Student: The target is BEN domain-containing protein 5-like, from Rhipicephalinae, and the binder is a nanobody, numbered sequentially along its chain.

Target sequence: MAPHSGPSKDSLFVKDLLLGIWPKDQLKNRSLQGKRCPRFPDRPAKAPLTPWKVEVMRDCYRRRLQRQGIPETLMPAALKQLNHFVVEKLADLERLAKR

Starting nanobody: QVQLVESGGGLVQAGGSLRLSCAVSGRISSIFSMGWFRQAPGKEREFVATILIKYGNTLYADSVKGRFTISRDTAKNMVFLQMNSLKIEDTALYYCAVPKGLPSRPKSYDSDIAYWGQGTQVTVSS

Here is the predicted structure of the unmutated complex.
């Protein structure tokens, strides 16, 4: 059985990938693409997640979507949701680190 | 704790094949990925291959792509490295390892590895 099966568990699946693919200390103060925050443009851009590791994560998520029966015509749109989960989880980790 | 025991090393002629095995015991549920690393005489230890245990995804160093295959048997808690078309430059001590995350390429970083096996020697002769 794949961990975190079922569509309602997609965010937990992505959190599992993040914490397994990167050592936890390499997720601090990181962003998905290294872009500056548009709301606060004077803040320095965070270092991006390592691109080849991001591609591993995308492949894992793609395989999950295929097992869920997502049609190939819908795959690009479904894969974009990965970005939202990653951004959300990096923000959560940053908030926990401030506590 | 996690224990890793490698086997299957030996002497083989160039162009030949070997299959390495790694038996895994201990707190196996905490393992996200496992990999093979190697160290040739006088060189730093380098990444060879990794597998995401629960997901099956694999990654290879460029120098071994198409020749080596990493695989797993989750029921037996084993990881394997099938090495085909062996070259003299593949001569090295091969380690099974549990990295803290996916290892950097092409060189390993010892601080990024949680557990190492003791290694098994592979010697490729002309």
């Amino acid at each position: 059985m794949a961990p975190h099966s079922g569509p309602s568990k997609d965010s937990l699946f992505v959190k599992d990938l993040l914490l397994g693919i990167w050592p936890k200390d390499q997720l601090k103060n990181r962003s998905l693409q290294g872009k500056r925050c548009p709301r606060f443009p004077d803040r320095p851009a965070k270092a991006p997640l390592t691109p080849w590791k991001v591609e591993v994560m995308r492949d894992c998520y793609r395989r999950r979507l295929q097992r869920q029966g997502i049609p190939e015509t819908l795959m690009p749109a479904a894969l974009k949701q990965l970005n939202h989960f990653v951004v959300e989880k990096l923000a959560d980790l940053e908030r926990l680190a401030k506590r | 704790q996690v224990q890793l025991v490698e086997s299957g090393g030996g002497l083989v002629q160039a162009g030949g094949s070997l299959r390495l095995s790694c038996a895994v015991s201990g707190r196996i549920s905490s393992i996200f990925s496992m990999g093979w690393f190697r160290q040739a005489p006088g060189k730093e230890r380098e990444f060879v291959a990794t597998i995401l245990i629960k997901y099956g995804n694999t990654l290879y160093a460029d120098s071994v792509k198409g020749r080596f295959t990493i695989s797993r048997d989750t029921a037996k808690n084993m990881v394997f490295l099938q090495m085909n078309s062996l070259k003299i430059e593949d001569t090295a001590l091969y380690y099974c390892a549990v990295p803290k995350g996916l290892p950097s390429r092409p060189k390993s970083y010892d601080s990024d590895i949680a557990y190492w096996g003791q290694g098994t020697q592979v010697t490729v002769s002309s």

Tutor: The structures and binding outcomes here are all predictions, with no measured affinities behind them.

Student: What does R105->N do? In the binder's CDR3, R105 rests against the target's W52.

Tutor: The mutant ranks about level with the starting design, which stays the baseline. N105 only grazes W52, but the binder's P103 now packs against that tryptophan and makes a backbone hydrogen bond to it, while the binder's K54 forms a salt bridge with target D16. These gains may offset the lost packing.

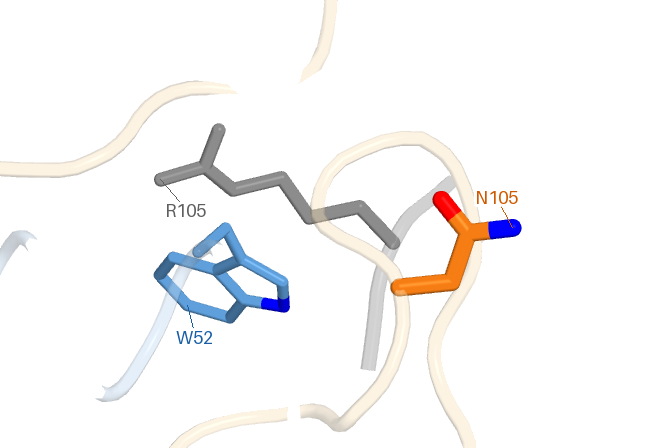
R105->N beside target W52, with the old side chain in gray, the new one in orange and target residues in blue. Only one of the repeated predictions is pictured each time, with dashes for its possible hydrogen bonds; the description keeps to bonds found in a majority of the models.

Student: What about S104->V, next door? That serine has no consistent contact with the target.

Tutor: It ranks far worse, and the prediction cannot place the binder reliably. No lost contact accounts for that. Perhaps a branched, hydrophobic side chain suits this part of the loop less well than a small polar one.

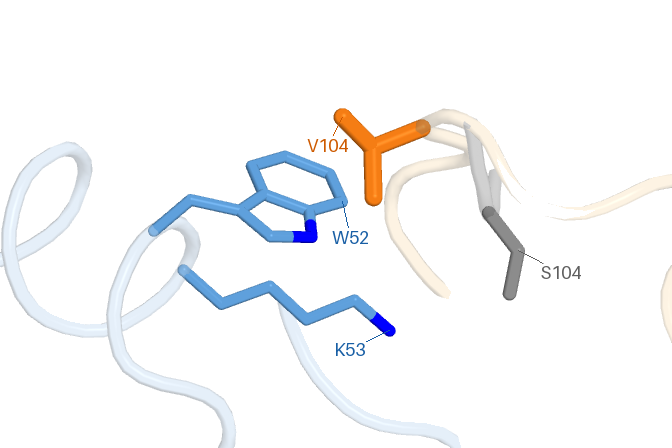
S104->V overlaid on the earlier pose, with target W52 and K53.

Student: Suppose we combine Y55->N and G101->D. In CDR2, Y55 packs against target P3, F13, L17 and C60 and hydrogen-bonds to D16. In CDR3, G101 brushes target G20, I21, W22 and P23.

Tutor: The pair underperforms badly in silico, with no dependable binding mode. Asparagine removes a ring from a hydrophobic patch, and aspartate brings charge to a largely nonpolar stretch. Either could be responsible.

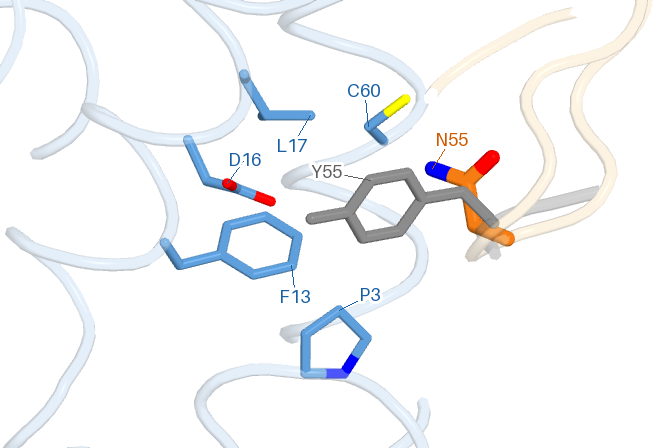
Y55->N overlaid on the earlier pose, with target P3, F13, D16, L17 and C60.

Student: And Y55->W with G56->S? The tyrosine has those same contacts, and the binder's G56 only skims target R63.

Tutor: This mutant comes out far behind in the prediction, again without a trustworthy structure. Tryptophan may be too bulky for the site, or the CDR2 turn may need glycine's backbone freedom. The pair cannot tell us which.

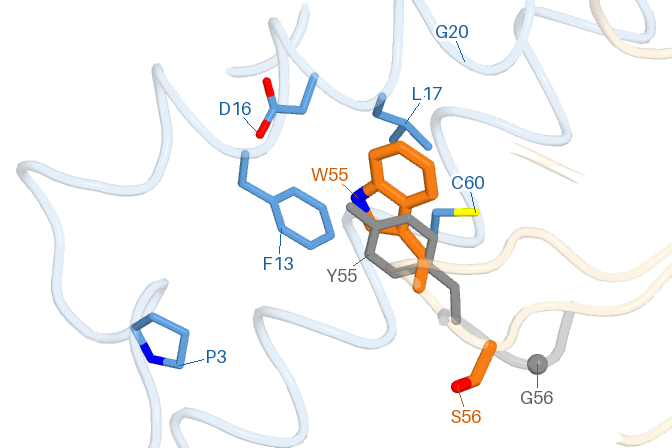
Y55->W and G56->S, with target F13, D16, L17 and C60 among the residues shown.

Student: How do N57->K and G101->W fare together? N57, in CDR2, hydrogen-bonds to target D59, and G101 lies lightly against the target's G20 to P23 stretch.

Tutor: They are predicted to stabilize the complex, and both enter the baseline. K57 forms a salt bridge with target D59 and packs against D59 and C60, as suits a long chain with a positive tip. W101 lays its ring against target W22 and P23, where glycine had no side chain to offer. Both look useful, though their shares cannot be separated.

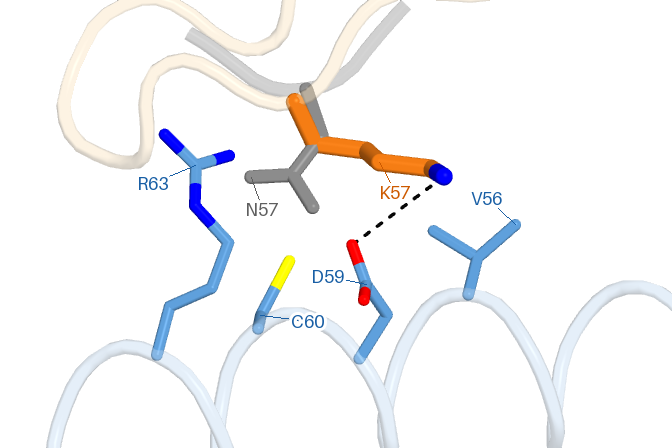
N57->K with target V56, D59, C60 and R63.

Student: From there, what does Y55->H do? The tyrosine now packs against target F13, L17 and C60, with a backbone hydrogen bond to R63.

Tutor: It ranks much worse, and no convincing pose emerges. Histidine keeps a ring, but a smaller, more polar one, which may cover the hydrophobic patch too poorly for this version of the binder.

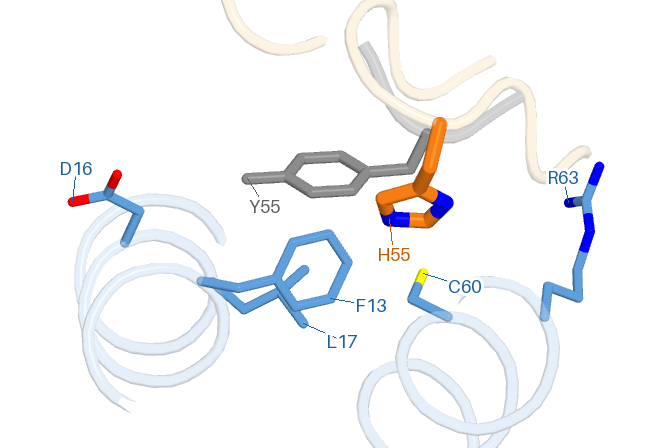
Y55->H overlaid on the earlier pose, with target F13, D16, L17, C60 and R63.

Student: What happens with P103->V? In this baseline, the CDR3 proline packs against target W52 and makes a backbone hydrogen bond to it.

Tutor: The mutant falls far behind in the prediction, and its placement is uncertain. Proline restricts the backbone, so with the present neighbors it may help hold the loop against W52.

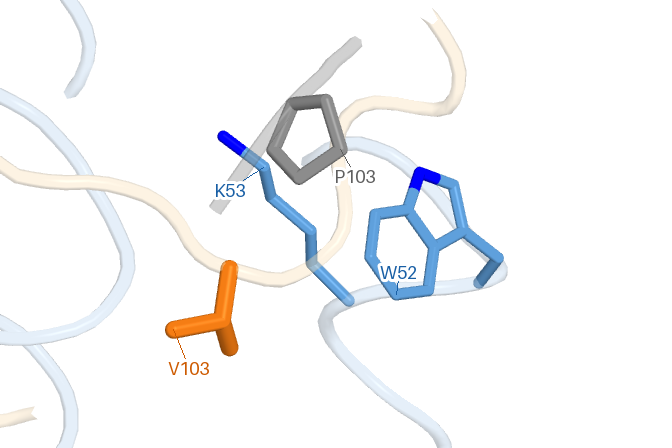
P103->V overlaid on the earlier pose, with target W52 and K53.

Student: And S104->D? The serine now has a backbone hydrogen bond to target W52.

Tutor: This one outperforms the baseline in silico and is carried forward. D104 forms a salt bridge with target K53. A short acidic side chain complements that lysine, which valine could not do, so the charge pairing is a plausible source of the gain.

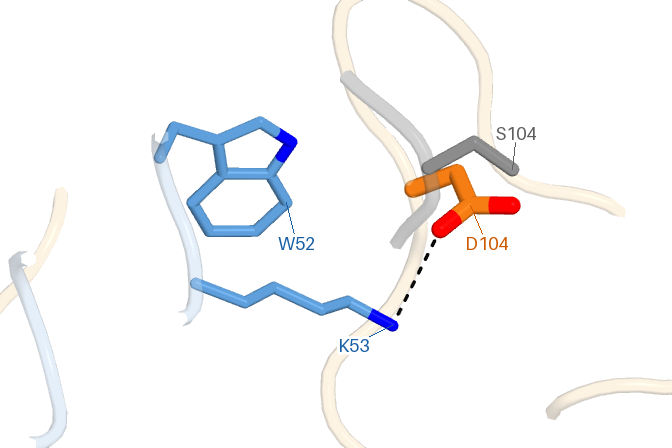
S104->D with target W52 and K53.

Student: With D104 in place, how does Y55->I do? The tyrosine sits against target P3, F13, L17 and C60.

Tutor: It is predicted to destabilize the complex severely, leaving no reliable pose. Isoleucine is hydrophobic but branched and shorter, which suggests that this patch needs the reach or flat face of a ring.

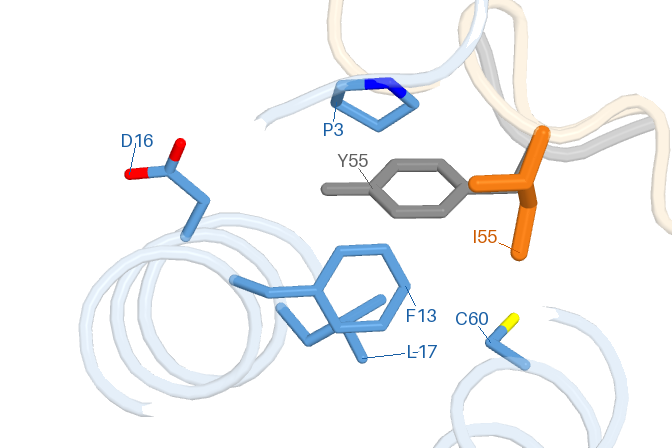
Y55->I overlaid on the earlier pose, with target P3, F13, D16, L17 and C60.

Student: What about P99->L together with P103->V? Both are in CDR3. P99 makes no lasting target contact, and P103 now only brushes target W52 and K53.

Tutor: The mutant comes out ahead in the prediction and becomes the baseline. L99 makes no lasting contact either, and V103 just grazes W52, so the contacts don't explain the gain.

Student: Why would P103->V behave differently this time?

Tutor: It now has both L99 and D104 for company. The proline was already less engaged with W52, and replacing both prolines may let the loop settle differently. That is an inference, and neither change can take the credit alone.

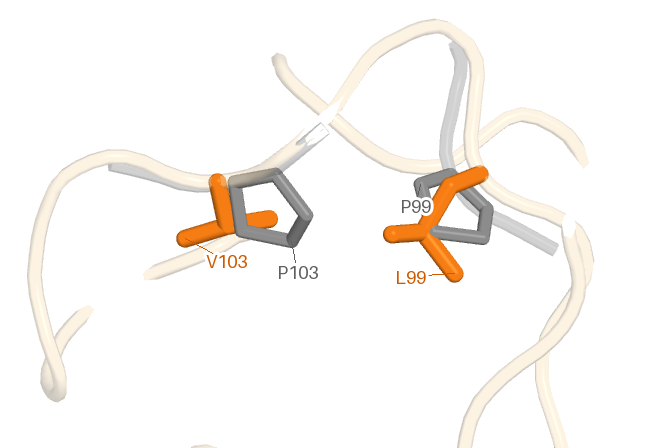
P103->V and P99->L, with no target residue near enough to be drawn.

Student: How does Y55->H fare on this baseline? Y55 still packs against target F13, L17 and C60.

Tutor: Here it ranks about the same, so tyrosine stays. H55 keeps those contacts and adds a backbone hydrogen bond to target R63. Meanwhile, the binder's K57 sits near the like charge of R63, and its D104 loses the salt bridge with target K53. The CDR3 changes made since the earlier histidine mutant may let the interface tolerate a smaller ring.

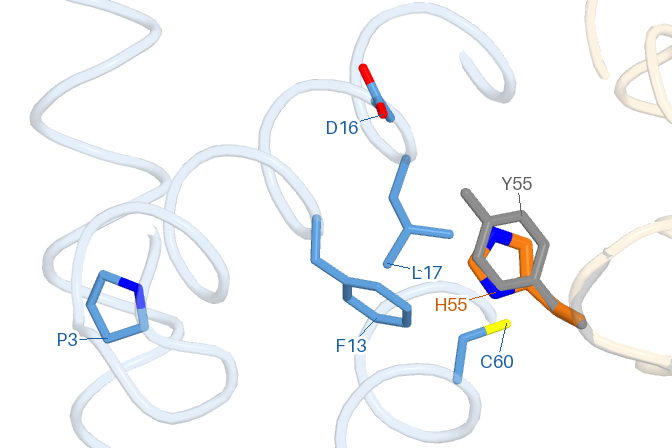
Y55->H with target P3, F13, D16, L17 and C60.

Student: What does F32->L do? In CDR1, F32 packs against target L17, G20 and I21.

Tutor: It underperforms by a wide margin, and the prediction finds no settled arrangement. Target G20 has no side chain, which leaves a flat spot on the helix. A phenyl ring probably covers that spot and its hydrophobic neighbors better than leucine can.

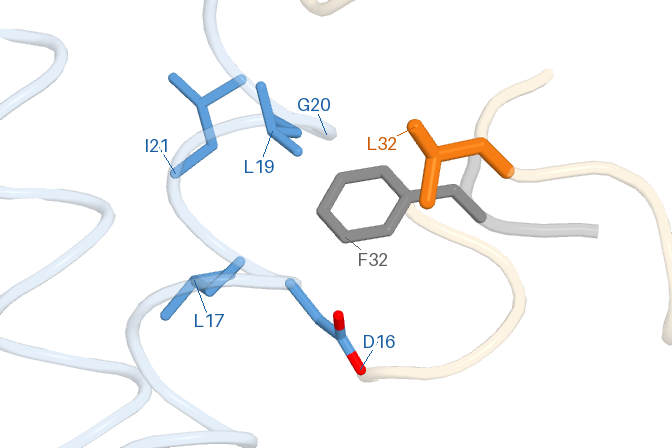
F32->L with target D16, L17, L19, G20 and I21.

Student: And F32->Y with D104->S? F32 covers that same spot, and D104 pairs with target K53.

Tutor: Together they rank far worse. Y32 hydrogen-bonds to target D16 and still packs on G20, but no longer on L17 or I21. S104 only skims target W52 and K53. The binder's L59 gains packing against W52, while its L102 loses a backbone-to-backbone hydrogen bond with target I21. The new hydroxyl may pull the ring off its hydrophobic seat, but the salt bridge goes too, so the blame cannot be assigned.

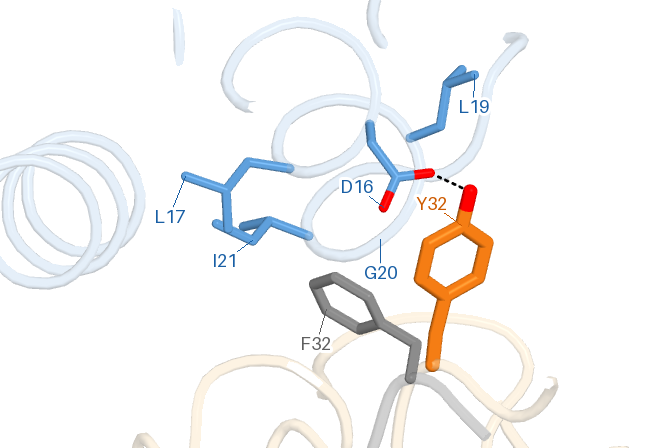
F32->Y with target D16, L17, L19, G20 and I21.

Student: What if Y55->H comes with P106->D? Y55 lies against target F13, L17 and C60, while P106 in CDR3 has no regular target contact.

Tutor: The prediction puts this mutant roughly even with the baseline, and neither change is kept. H55 again preserves the packing and makes a backbone hydrogen bond to target R63, and the binder's D104 again loses its salt bridge. D106 finds no steady partner and seems to add little.

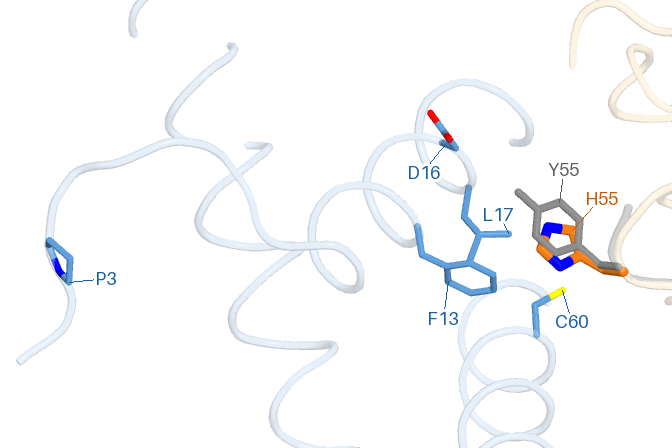
Y55->H, from the mutant that also carries P106->D, with target P3, F13, D16, L17 and C60.

Student: How about K100->R and L102->R in CDR3? K100 grazes target G20. L102 packs against target I21, W52 and V56, and makes backbone hydrogen bonds with I21 and K53.

Tutor: These are predicted to destabilize the complex greatly, and no credible pose remains. L102->R is the likelier cause, since it puts a positive charge into a hydrophobic site beside target K53. K100->R is chemically milder, though neither change is seen alone.

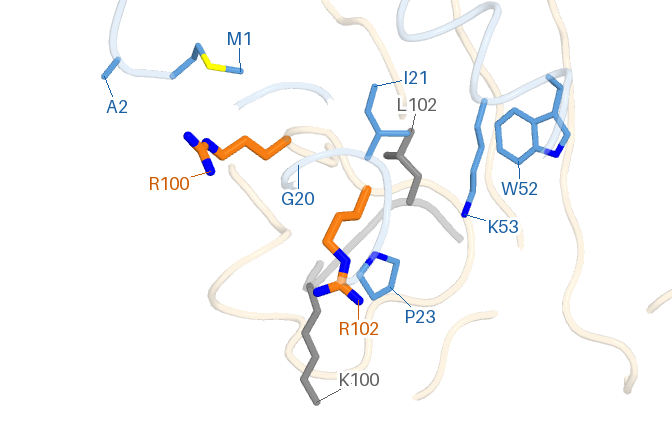
L102->R and K100->R, with target G20, I21, P23, W52 and K53 among the residues shown.

Student: What comes of L52->P with D104->L? The binder's L52, in CDR2, lightly touches target V56 and C60, and D104 has its salt bridge to target K53.

Tutor: The mutant ranks much worse, with no well-defined pose. Proline could distort the strand leading into CDR2, while leucine removes the charge facing K53. The latter echoes the valine result at 104, but either change could do the damage.

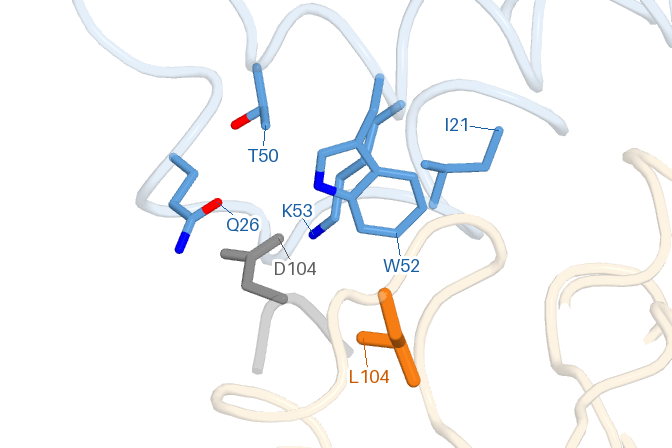
D104->L overlaid on the earlier pose, with target I21, Q26, T50, W52 and K53.

Student: And the binder's L52->W by itself? That leucine has only its light contact with target V56 and C60.

Tutor: It lands far behind in the prediction, and the binder cannot be placed with confidence. A large ring may crowd the target helix or neighboring binder residues. Light contact need not mean spare room.

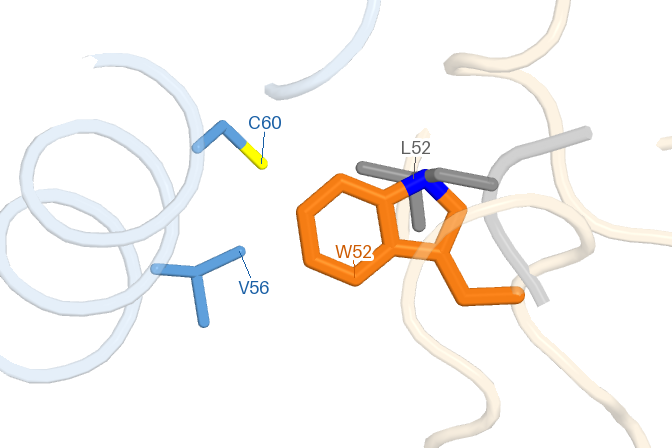
The binder's L52->W with target V56 and C60.

Student: What do K54->R and P106->D do together? K54, in CDR2, just brushes target D16, and P106 has no persistent target contact.

Tutor: The ranking hardly moves, and the baseline stands. Neither new side chain holds a contact with the target. The binder's D104 loses its salt bridge to target K53, once more at no clear cost, so that bridge appears dispensable in this background.

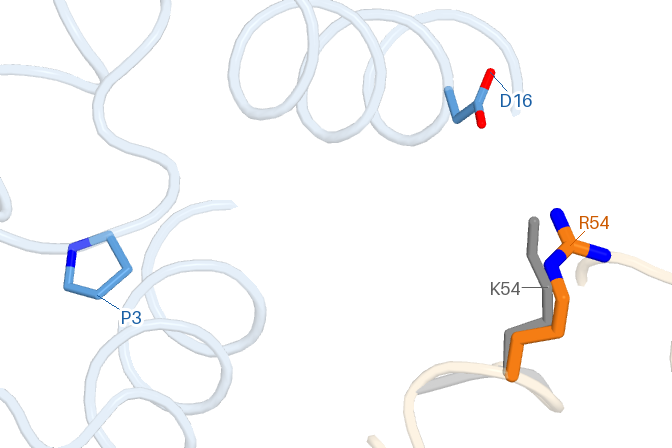
K54->R with target P3 and D16.

Student: Which design is best overall?

Tutor: The baseline carrying N57->K, P99->L, G101->W, P103->V and S104->D. It ranks far better than the start, and its predicted interface is moderately confident.

Its sequence is: QVQLVESGGGLVQAGGSLRLSCAVSGRISSIFSMGWFRQAPGKEREFVATILIKYGKTLYADSVKGRFTISRDTAKNMVFLQMNSLKIEDTALYYCAVLKWLVDRPKSYDSDIAYWGQGTQVTVSS

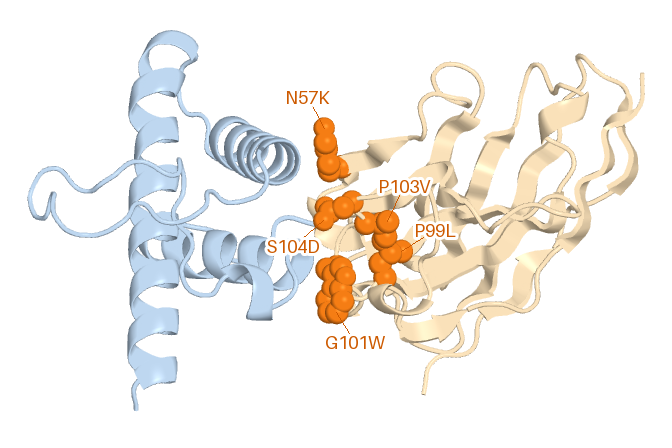
The whole final complex, with the target pale blue, the binder pale orange and side chains that differ from the start as orange spheres.

Student: So what does this target want from a binder?

Tutor: The predictions favor a hydrophobic center made of well-fitted side chains. Binder position 32 wants phenylalanine over target L17, G20 and I21. Position 55 wants a ring against target F13, L17 and C60: tyrosine is the safer choice, with histidine tolerated only after the later CDR3 changes. Leucine at 102 fits among target I21, W52 and V56 while its backbone makes hydrogen bonds, and leucine at 59 adds packing on V56.

Around that center, they favor lysine at binder position 57 facing target D59 and tryptophan at 101 against target W22 and P23, a pair seen only together. They also favor aspartate at 104 near target K53, although its salt bridge comes and goes. L99 and V103 help as a pair in that setting, possibly through loop shape.

The predictions argue against aliphatic replacements for the rings at binder positions 32 and 55, a bulky ring at 52 and valine at 104. Charge at 101 or 102, tyrosine at 32 and proline at 52 are suspect, but appear only in combined changes. The changes at 54, 105 and 106 offer no predicted gain. Since Y55->H and P103->V each fare differently on different baselines, judge every change in the design that will carry it.